Q: The target is a GNAT-family acetyltransferase from Catonella, possibly a single domain of it, and the binder is a nanobody. Here are the two chains, each numbered sequentially from its first residue.
Target: MRIETKRFIIRKMKESDAEALFAMFSDAETMRFIEPVFTFEKTKKFIKEAGLCEEPLVWALEEKKTGRVIGQIIFHKYDDKRYEIGWIINKAYWHLGIADEVTKALIDFANENNINGLIIECAGAQEITKHIAKKNGFNMISEGGLSIFEKFCN
Starting binder: QVQLQESGGGLVQAGGSLRLSCAASGSTISGYDLGWYRQAPGKQRELVAAIDTDGDTSYANSVKGRFTISRDNAANTVYLQMNSLKPEDTAVYYCNVDQRIAGARLSNYWGQGTQVTVSS
Where does the binder sit?

A: Mostly on its CDR3 and CDR2. In CDR3, I101, A102, A104 and L106 lie against a greasy patch of the target built from F25, F38, F46 and L57. Beside them, R100 forms salt bridges with target E84 and E121, and R105 bonds along the target strand at H76 and Y78. CDR2 runs beside target residues E143 to L146, with T57 and Y59 pairing backbone to backbone and S58 bonding through its side chain. No binding was ever measured here: the structures and the effects of every mutation are a structure prediction model's output.

Q: The first round pairs G103Y with R105F, written G103→Y and R105→F, both in CDR3. G103 only grazes target I34, E35, I74 and E84. R105 makes a backbone hydrogen bond to target H76, and its side chain bonds to the backbone of Y78 and lies against that residue. Is binding to the target predicted to be impaired?

A: Yes, severely. The model no longer places the binder with any confidence, so there are no new contacts to read. A bulky tyrosine where glycine sits close to the target may be part of the trouble, but the two mutations can't be separated. The starting design remains the best design so far.

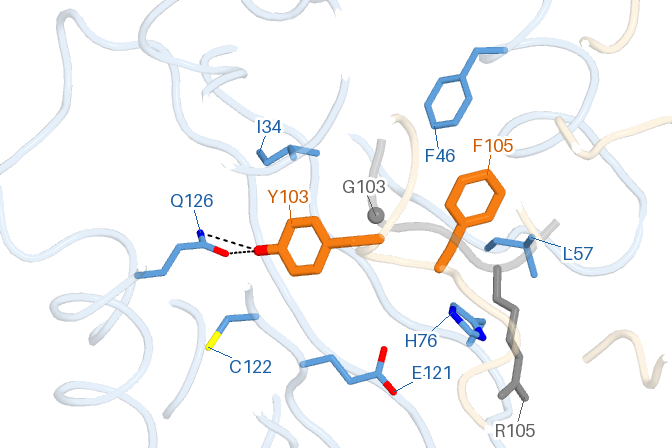
Close-up of G103→Y and R105→F, old side chains gray, new ones orange, and target residues including I34, L57 and H76 blue. Only one of the repeated predictions is pictured each time, with dashes for its possible hydrogen bonds; only those that persist from model to model count as bonds in the text.

Q: Next is D33→N in CDR1, where the aspartate has no steady contact with the target. How does it rank against the best design so far: which is predicted to bind more strongly?

A: Neither; they look equivalent. N33 has no steady contact either, so removing the charge probably changes little that the target can feel. The mutation is not carried forward.

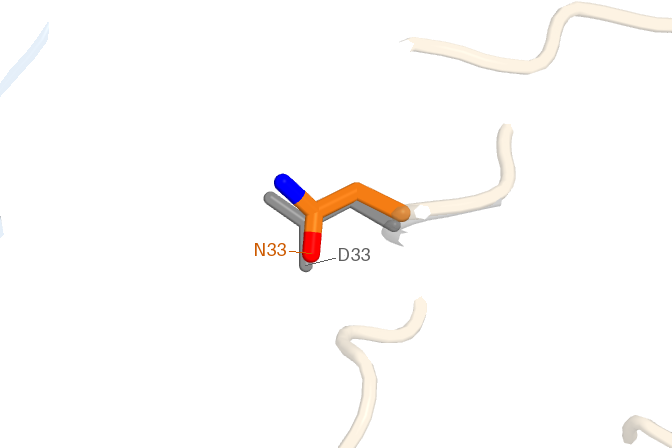
Close-up of D33→N, with no target residue close enough to be drawn.

Q: This round joins Y59→F in CDR2 with N108→Q in CDR3. Y59 pairs backbone to backbone with target E143, while N108 has no steady target contact. I'm curious whether the pair is predicted to leave the target bound more firmly than before.

A: Yes, more firmly, and both mutations are kept. F59 holds its pairing with target E143 and adds a backbone hydrogen bond to S142; Q108 still touches nothing steadily. Elsewhere the binder loses R45's backbone bond to target R82, S58's bond to the backbone of G145, and A104's packing on F46. With more contacts lost than gained, the contacts don't explain the improvement, and neither mutation can claim it alone.

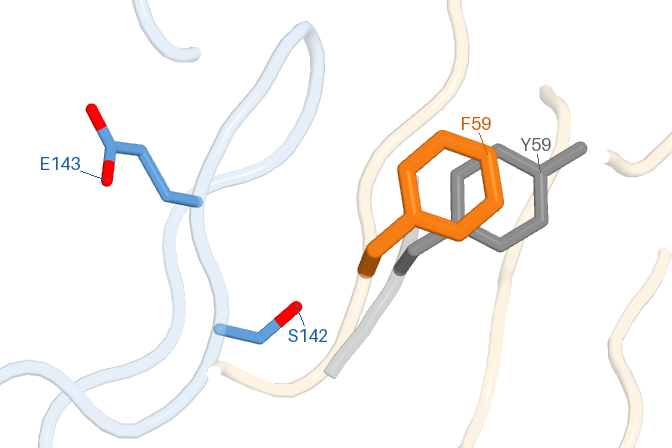
Close-up of Y59→F beside target S142 and E143.

Q: Now I101→V in CDR3, starting from the design with F59 and Q108. I101 packs against target F38 and F46. Does the model expect this to raise, lower or preserve binding?

A: Raise it, so V101 joins the best design so far. V101 rests on the same two phenylalanines, and S58 regains its side-chain bond to the backbone of target G145. Perhaps the slightly smaller greasy side chain simply fits better against those rings.

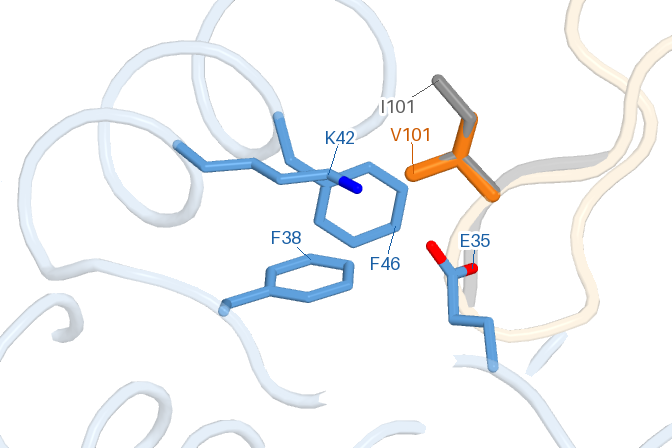
Close-up of I101→V with target E35, F38, K42 and F46.

Q: A104→V is also in CDR3. In the current best, A104 just brushes target L57, V58, I74 and H76. Is binding predicted to suffer?

A: No; it is left about intact, and A104 stays. V104 packs properly on target L57, V58 and I74. R45 recovers its backbone bond to R82, and N61 gains a side-chain bond to the backbone of M140 and a backbone pairing with I141. Against that, R100 loses its salt bridge with target E84, and R105 loses its hydrogen bonds to H76 and Y78. The gains and losses may roughly cancel.

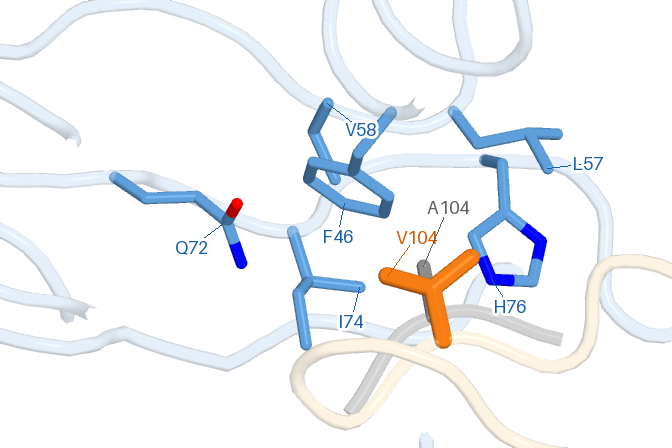
Close-up of A104→V with target residues including L57, V58 and I74.

Q: S58→D moves to CDR2. The S58 side chain bonds to the backbone of target G145 and L146 and packs on L146. Which is predicted to bind more strongly, this variant or the best design so far?

A: The best design so far, so S58 is retained. D58 has no steady target contact. F59 loses its backbone bonds to target S142 and E143, and K64 loses its salt bridge with E143. An added negative charge near acidic E143 is a plausible reason.

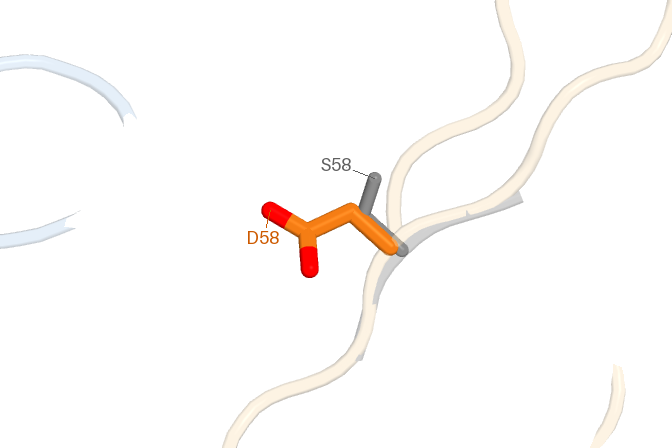
Close-up of S58→D, the old binder laid onto the new pose, with no target residue close enough to be drawn.

Q: Four mutations arrive together: S58→G and F59→L in CDR2, A102→P and R105→K in CDR3. S58 and F59 make the CDR2 bonds to target S142, E143, G145 and L146. A102 packs on F25, F38 and F46, with backbone bonds to E35 and Q72. R105 bonds to H76 and Y78 and packs on Y78. Is the target predicted to be held more firmly?

A: No, far less firmly. The predicted pose loses all confidence, leaving no contacts to compare. Rigid proline may suit A102's backbone-bonded place poorly, but nothing here isolates it from the other three. None of the four is kept.

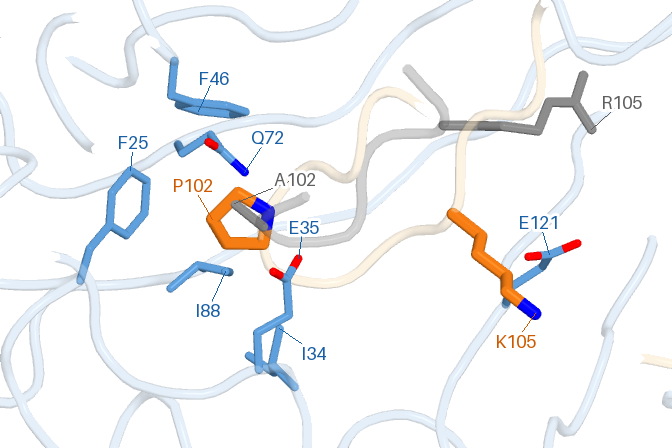
Close-up of A102→P and R105→K, with target residues including F25, E35, F46 and Q72.

Q: R105→I tests that CDR3 position alone. R105 has its backbone bond to target H76, its side-chain bond to the backbone of Y78, and its packing on Y78. Would binding be raised, lowered or preserved, according to the model?

A: Roughly preserved, and R105 stays. I105 keeps the backbone bond to target H76 and packs on H76 instead of Y78. That greasy contact may make up for the lost side-chain bond.

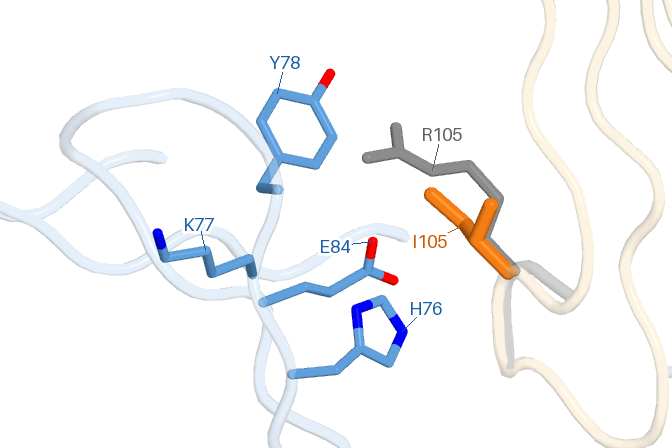
Close-up of R105→I with target H76, K77, Y78 and E84.

Q: This round combines D56→E and S58→D in CDR2. D56 merely grazes target G145; S58 bonds to the backbone of G145 and L146 and packs on L146. Does the pair impair predicted binding?

A: Yes, and neither mutation is adopted. E56 has no steady contact. D58 does bond to the backbone of target G145 and L146 and packs on G145, yet T57 loses its backbone pairing with G145, and F59 loses its bonds to S142 and E143. Acidic E143 again makes a negative charge here a likely burden, though the two mutations came together.

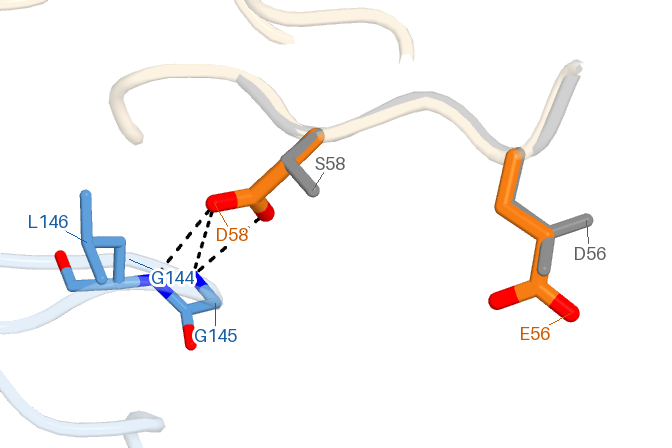
Close-up of D56→E and S58→D, the old binder laid onto the new pose, with target G144, G145 and L146.

Q: V101→T returns to the CDR3 residue that packs on target F38 and F46. Which ranks higher for predicted binding, the variant or the best design so far?

A: Neither; they come out about level, and V101 remains. T101 packs on the same two phenylalanines. A104 now also packs on target F46, while L106 shifts from L57 to A50. Threonine is close to valine in size, which may be why its modest polarity is tolerated.

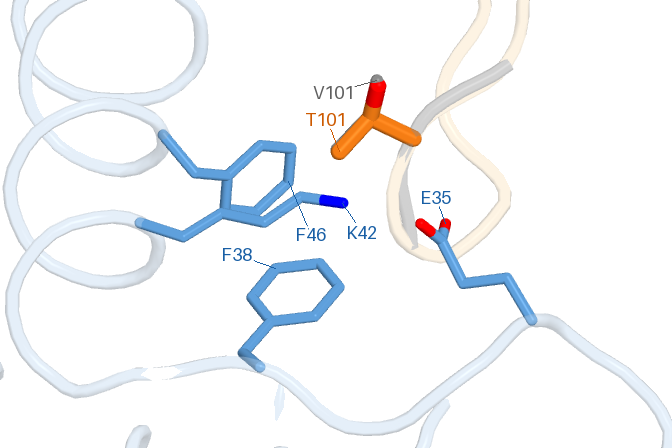
Close-up of V101→T with target E35, F38, K42 and F46.

Q: G103→E changes the CDR3 glycine that lightly touches target I34, E35, I74 and E84. Is the grip on the target predicted to become firmer?

A: No, weaker, so G103 stands. E103 packs on target I34, I74 and I88, and A104 gains packing on F46. More contact doesn't help here, probably because a charged side chain is poorly suited to a cluster of isoleucines.

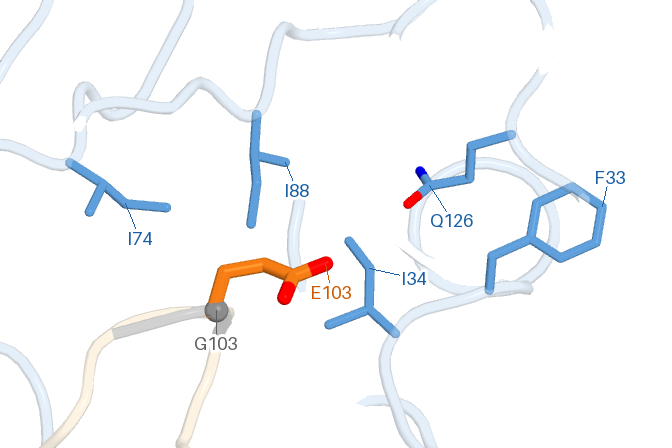
Close-up of G103→E with target residues including I34, I74 and I88.

Q: R100→I replaces the CDR3 arginine that forms salt bridges with target E84 and E121. Does predicted binding rise, fall or hold?

A: It falls, and R100 is kept. I100 only skims target E35. R105 loses its side-chain bond to the Y78 backbone, and L106 its packing on L57. R45 regains its backbone bond to R82, and A104 packs on F46 and L57, but these gains don't compensate. A greasy side chain is likely a poor partner for the target's acids.

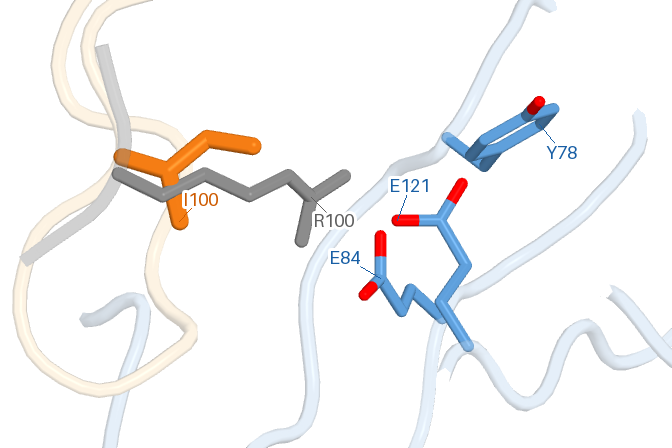
Close-up of R100→I with target Y78, E84 and E121.

Q: Another set of four: D56→E and F59→G in CDR2, R100→S and R105→E in CDR3. D56 grazes target G145, F59 bonds to S142 and E143 through its backbone, R100 has its salt bridges to E84 and E121, and R105 bonds to H76 and Y78. Is binding predicted to be impaired?

A: Yes, heavily. No trustworthy placement emerges, so the new contacts are unknown. Losing two positive charges and adding a negative one near target acids may contribute, but the blame can't be divided. The best design so far is unchanged.

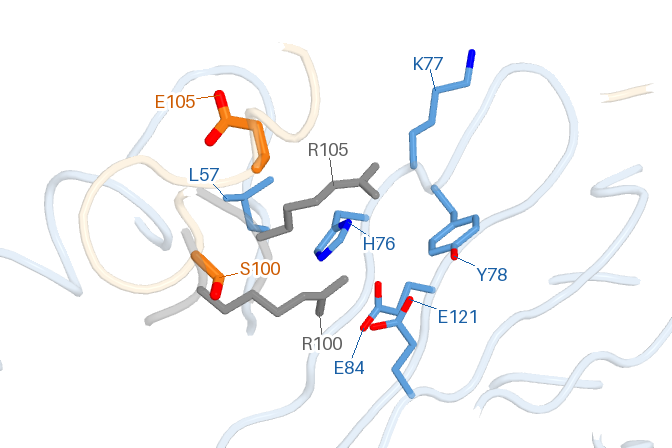
Close-up of R100→S and R105→E, the variant laid onto the earlier design's pose, with target residues including Y78, E84 and E121.

Q: L106→R is a single CDR3 mutation; L106 packs on target L57. How does the variant rank against the best design so far in predicted strength?

A: Far below it, so L106 stays. R106 forms a salt bridge with target E49 but also lies near K45, which carries the same charge. N61 gains a side-chain bond to the M140 backbone, and A104 packs on L57, without rescuing the design. Repulsion from K45 and the loss of a greasy contact are likely causes.

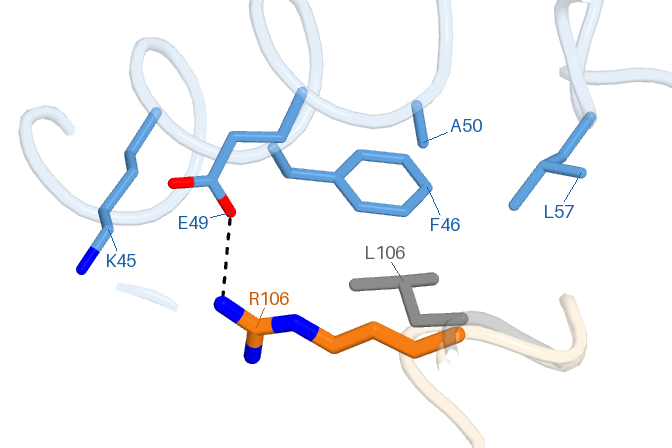
Close-up of L106→R with target residues including K45, E49 and L57.

Q: V101→N tries the same CDR3 spot against target F38 and F46 with an amide. Would the model have the target bound more firmly?

A: No, much less firmly, and V101 is retained. N101 still packs on both phenylalanines, though L106 loses its packing on target L57. The contact pattern hardly accounts for so large a drop; asparagine's strong polarity beside aromatic rings is a reasonable guess.

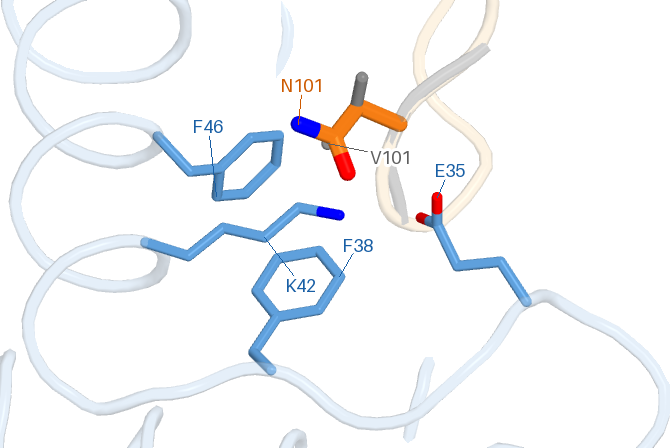
Close-up of V101→N with target E35, F38, K42 and F46.

Q: This round has T57→S and S58→T in CDR2, plus R100→H and L106→I in CDR3. T57 pairs backbone to backbone with target G145, S58 bonds to the backbone of G145 and L146 and packs on L146, R100 has its salt bridges to E84 and E121, and L106 packs on L57. Is predicted binding raised, lowered or preserved?

A: Raised, and all four are carried forward. S57 and T58 keep their predecessors' contacts. H100 only grazes target E35 and E121, and I106 only brushes L57. Q44 now packs on R82, R45 makes its backbone bond to R82, and N61 pairs with the I141 backbone, while F59 loses its bond to S142. These framework contacts may help offset the lost salt bridges, but no single mutation earns the credit.

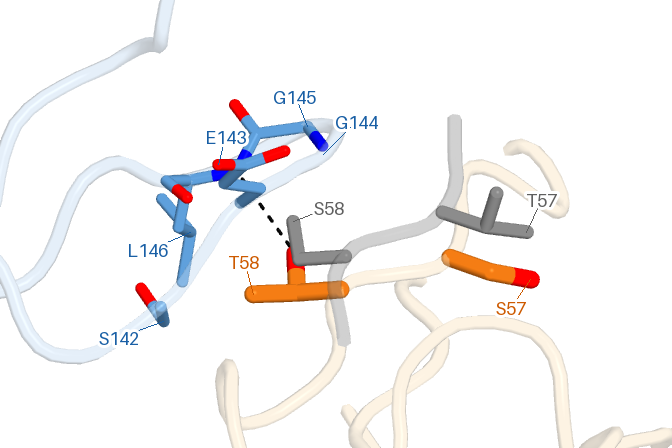
Close-up of T57→S and S58→T with target residues S142 to L146.

Q: T58→A starts from that new best. T58 bonds through its side chain to the backbone of target G145 and L146, and packs on L146. Does the mutation impair predicted binding?

A: Yes, so T58 stays. A58 still packs on target L146, but it has no hydroxyl to make the hydrogen bonds. D52 and D56 now pack on L146, and S57 pairs with its backbone, yet Q44 and R45 lose their contacts with R82, and N61 its pairing with I141. The missing hydroxyl is the likeliest cause.

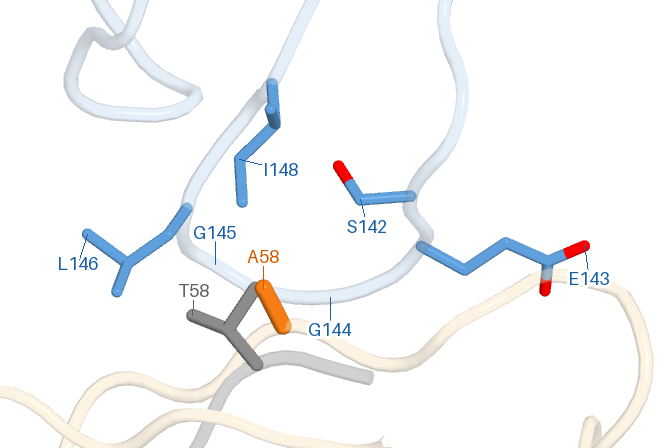
Close-up of T58→A with target residues including G145, L146 and I148.

Q: Which design ends up as the overall best?

A: The one carrying Y59→F, N108→Q, I101→V, T57→S, S58→T, R100→H and L106→I. It is predicted to bind far better than the starting design, with a confidently modelled interface.
Final binder: QVQLQESGGGLVQAGGSLRLSCAASGSTISGYDLGWYRQAPGKQRELVAAIDTDGDSTFANSVKGRFTISRDNAANTVYLQMNSLKPEDTAVYYCNVDQHVAGARISQYWGQGTQVTVSS

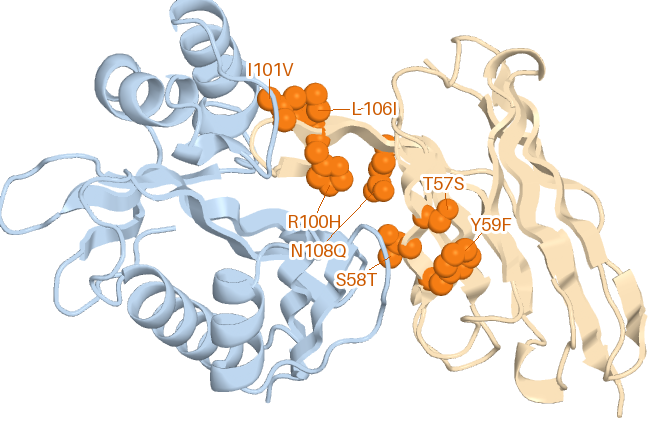
The whole final complex, target pale blue and binder pale orange, with side chains that differ from the start as orange spheres.

Q: So what does this target want from a binder?

A: The predictions favor a small, mostly greasy residue at binder position 101, against target F38 and F46: valine beats isoleucine, threonine matches valine, and asparagine does badly. A102 fills the neighboring space by F25, F38 and F46; its only replacement, proline, failed in company. Position 103 favors glycine, since glutamate alone weakens predicted binding. Position 104 accepts alanine or valine. Position 106 should avoid arginine near target K45; leucine serves, and isoleucine appears in the best design.

Facing target E84 and E121, position 100 does poorly with isoleucine. Arginine works, and histidine is accepted within a successful group. At 105, the backbone bond to target H76 persists with arginine or isoleucine, so the arginine side chain seems dispensable.

In CDR2, position 58 favors a small hydroxyl side chain, serine or threonine, bonding to the backbone of target G145 and L146. Alanine gives that up, and aspartate brings a negative charge near E143. Residues 57 and 59 contribute backbone pairing with G145 and E143; phenylalanine at 59 came in with a helpful pair, so its own share is unknown. Around them, K64 offers a positive charge to E143, while Q44, R45 and N61 add framework contacts worth preserving. Above all, the predictions warn against judging a mutation by contact count alone: E103 and N101 both touch the target well and still rank lower.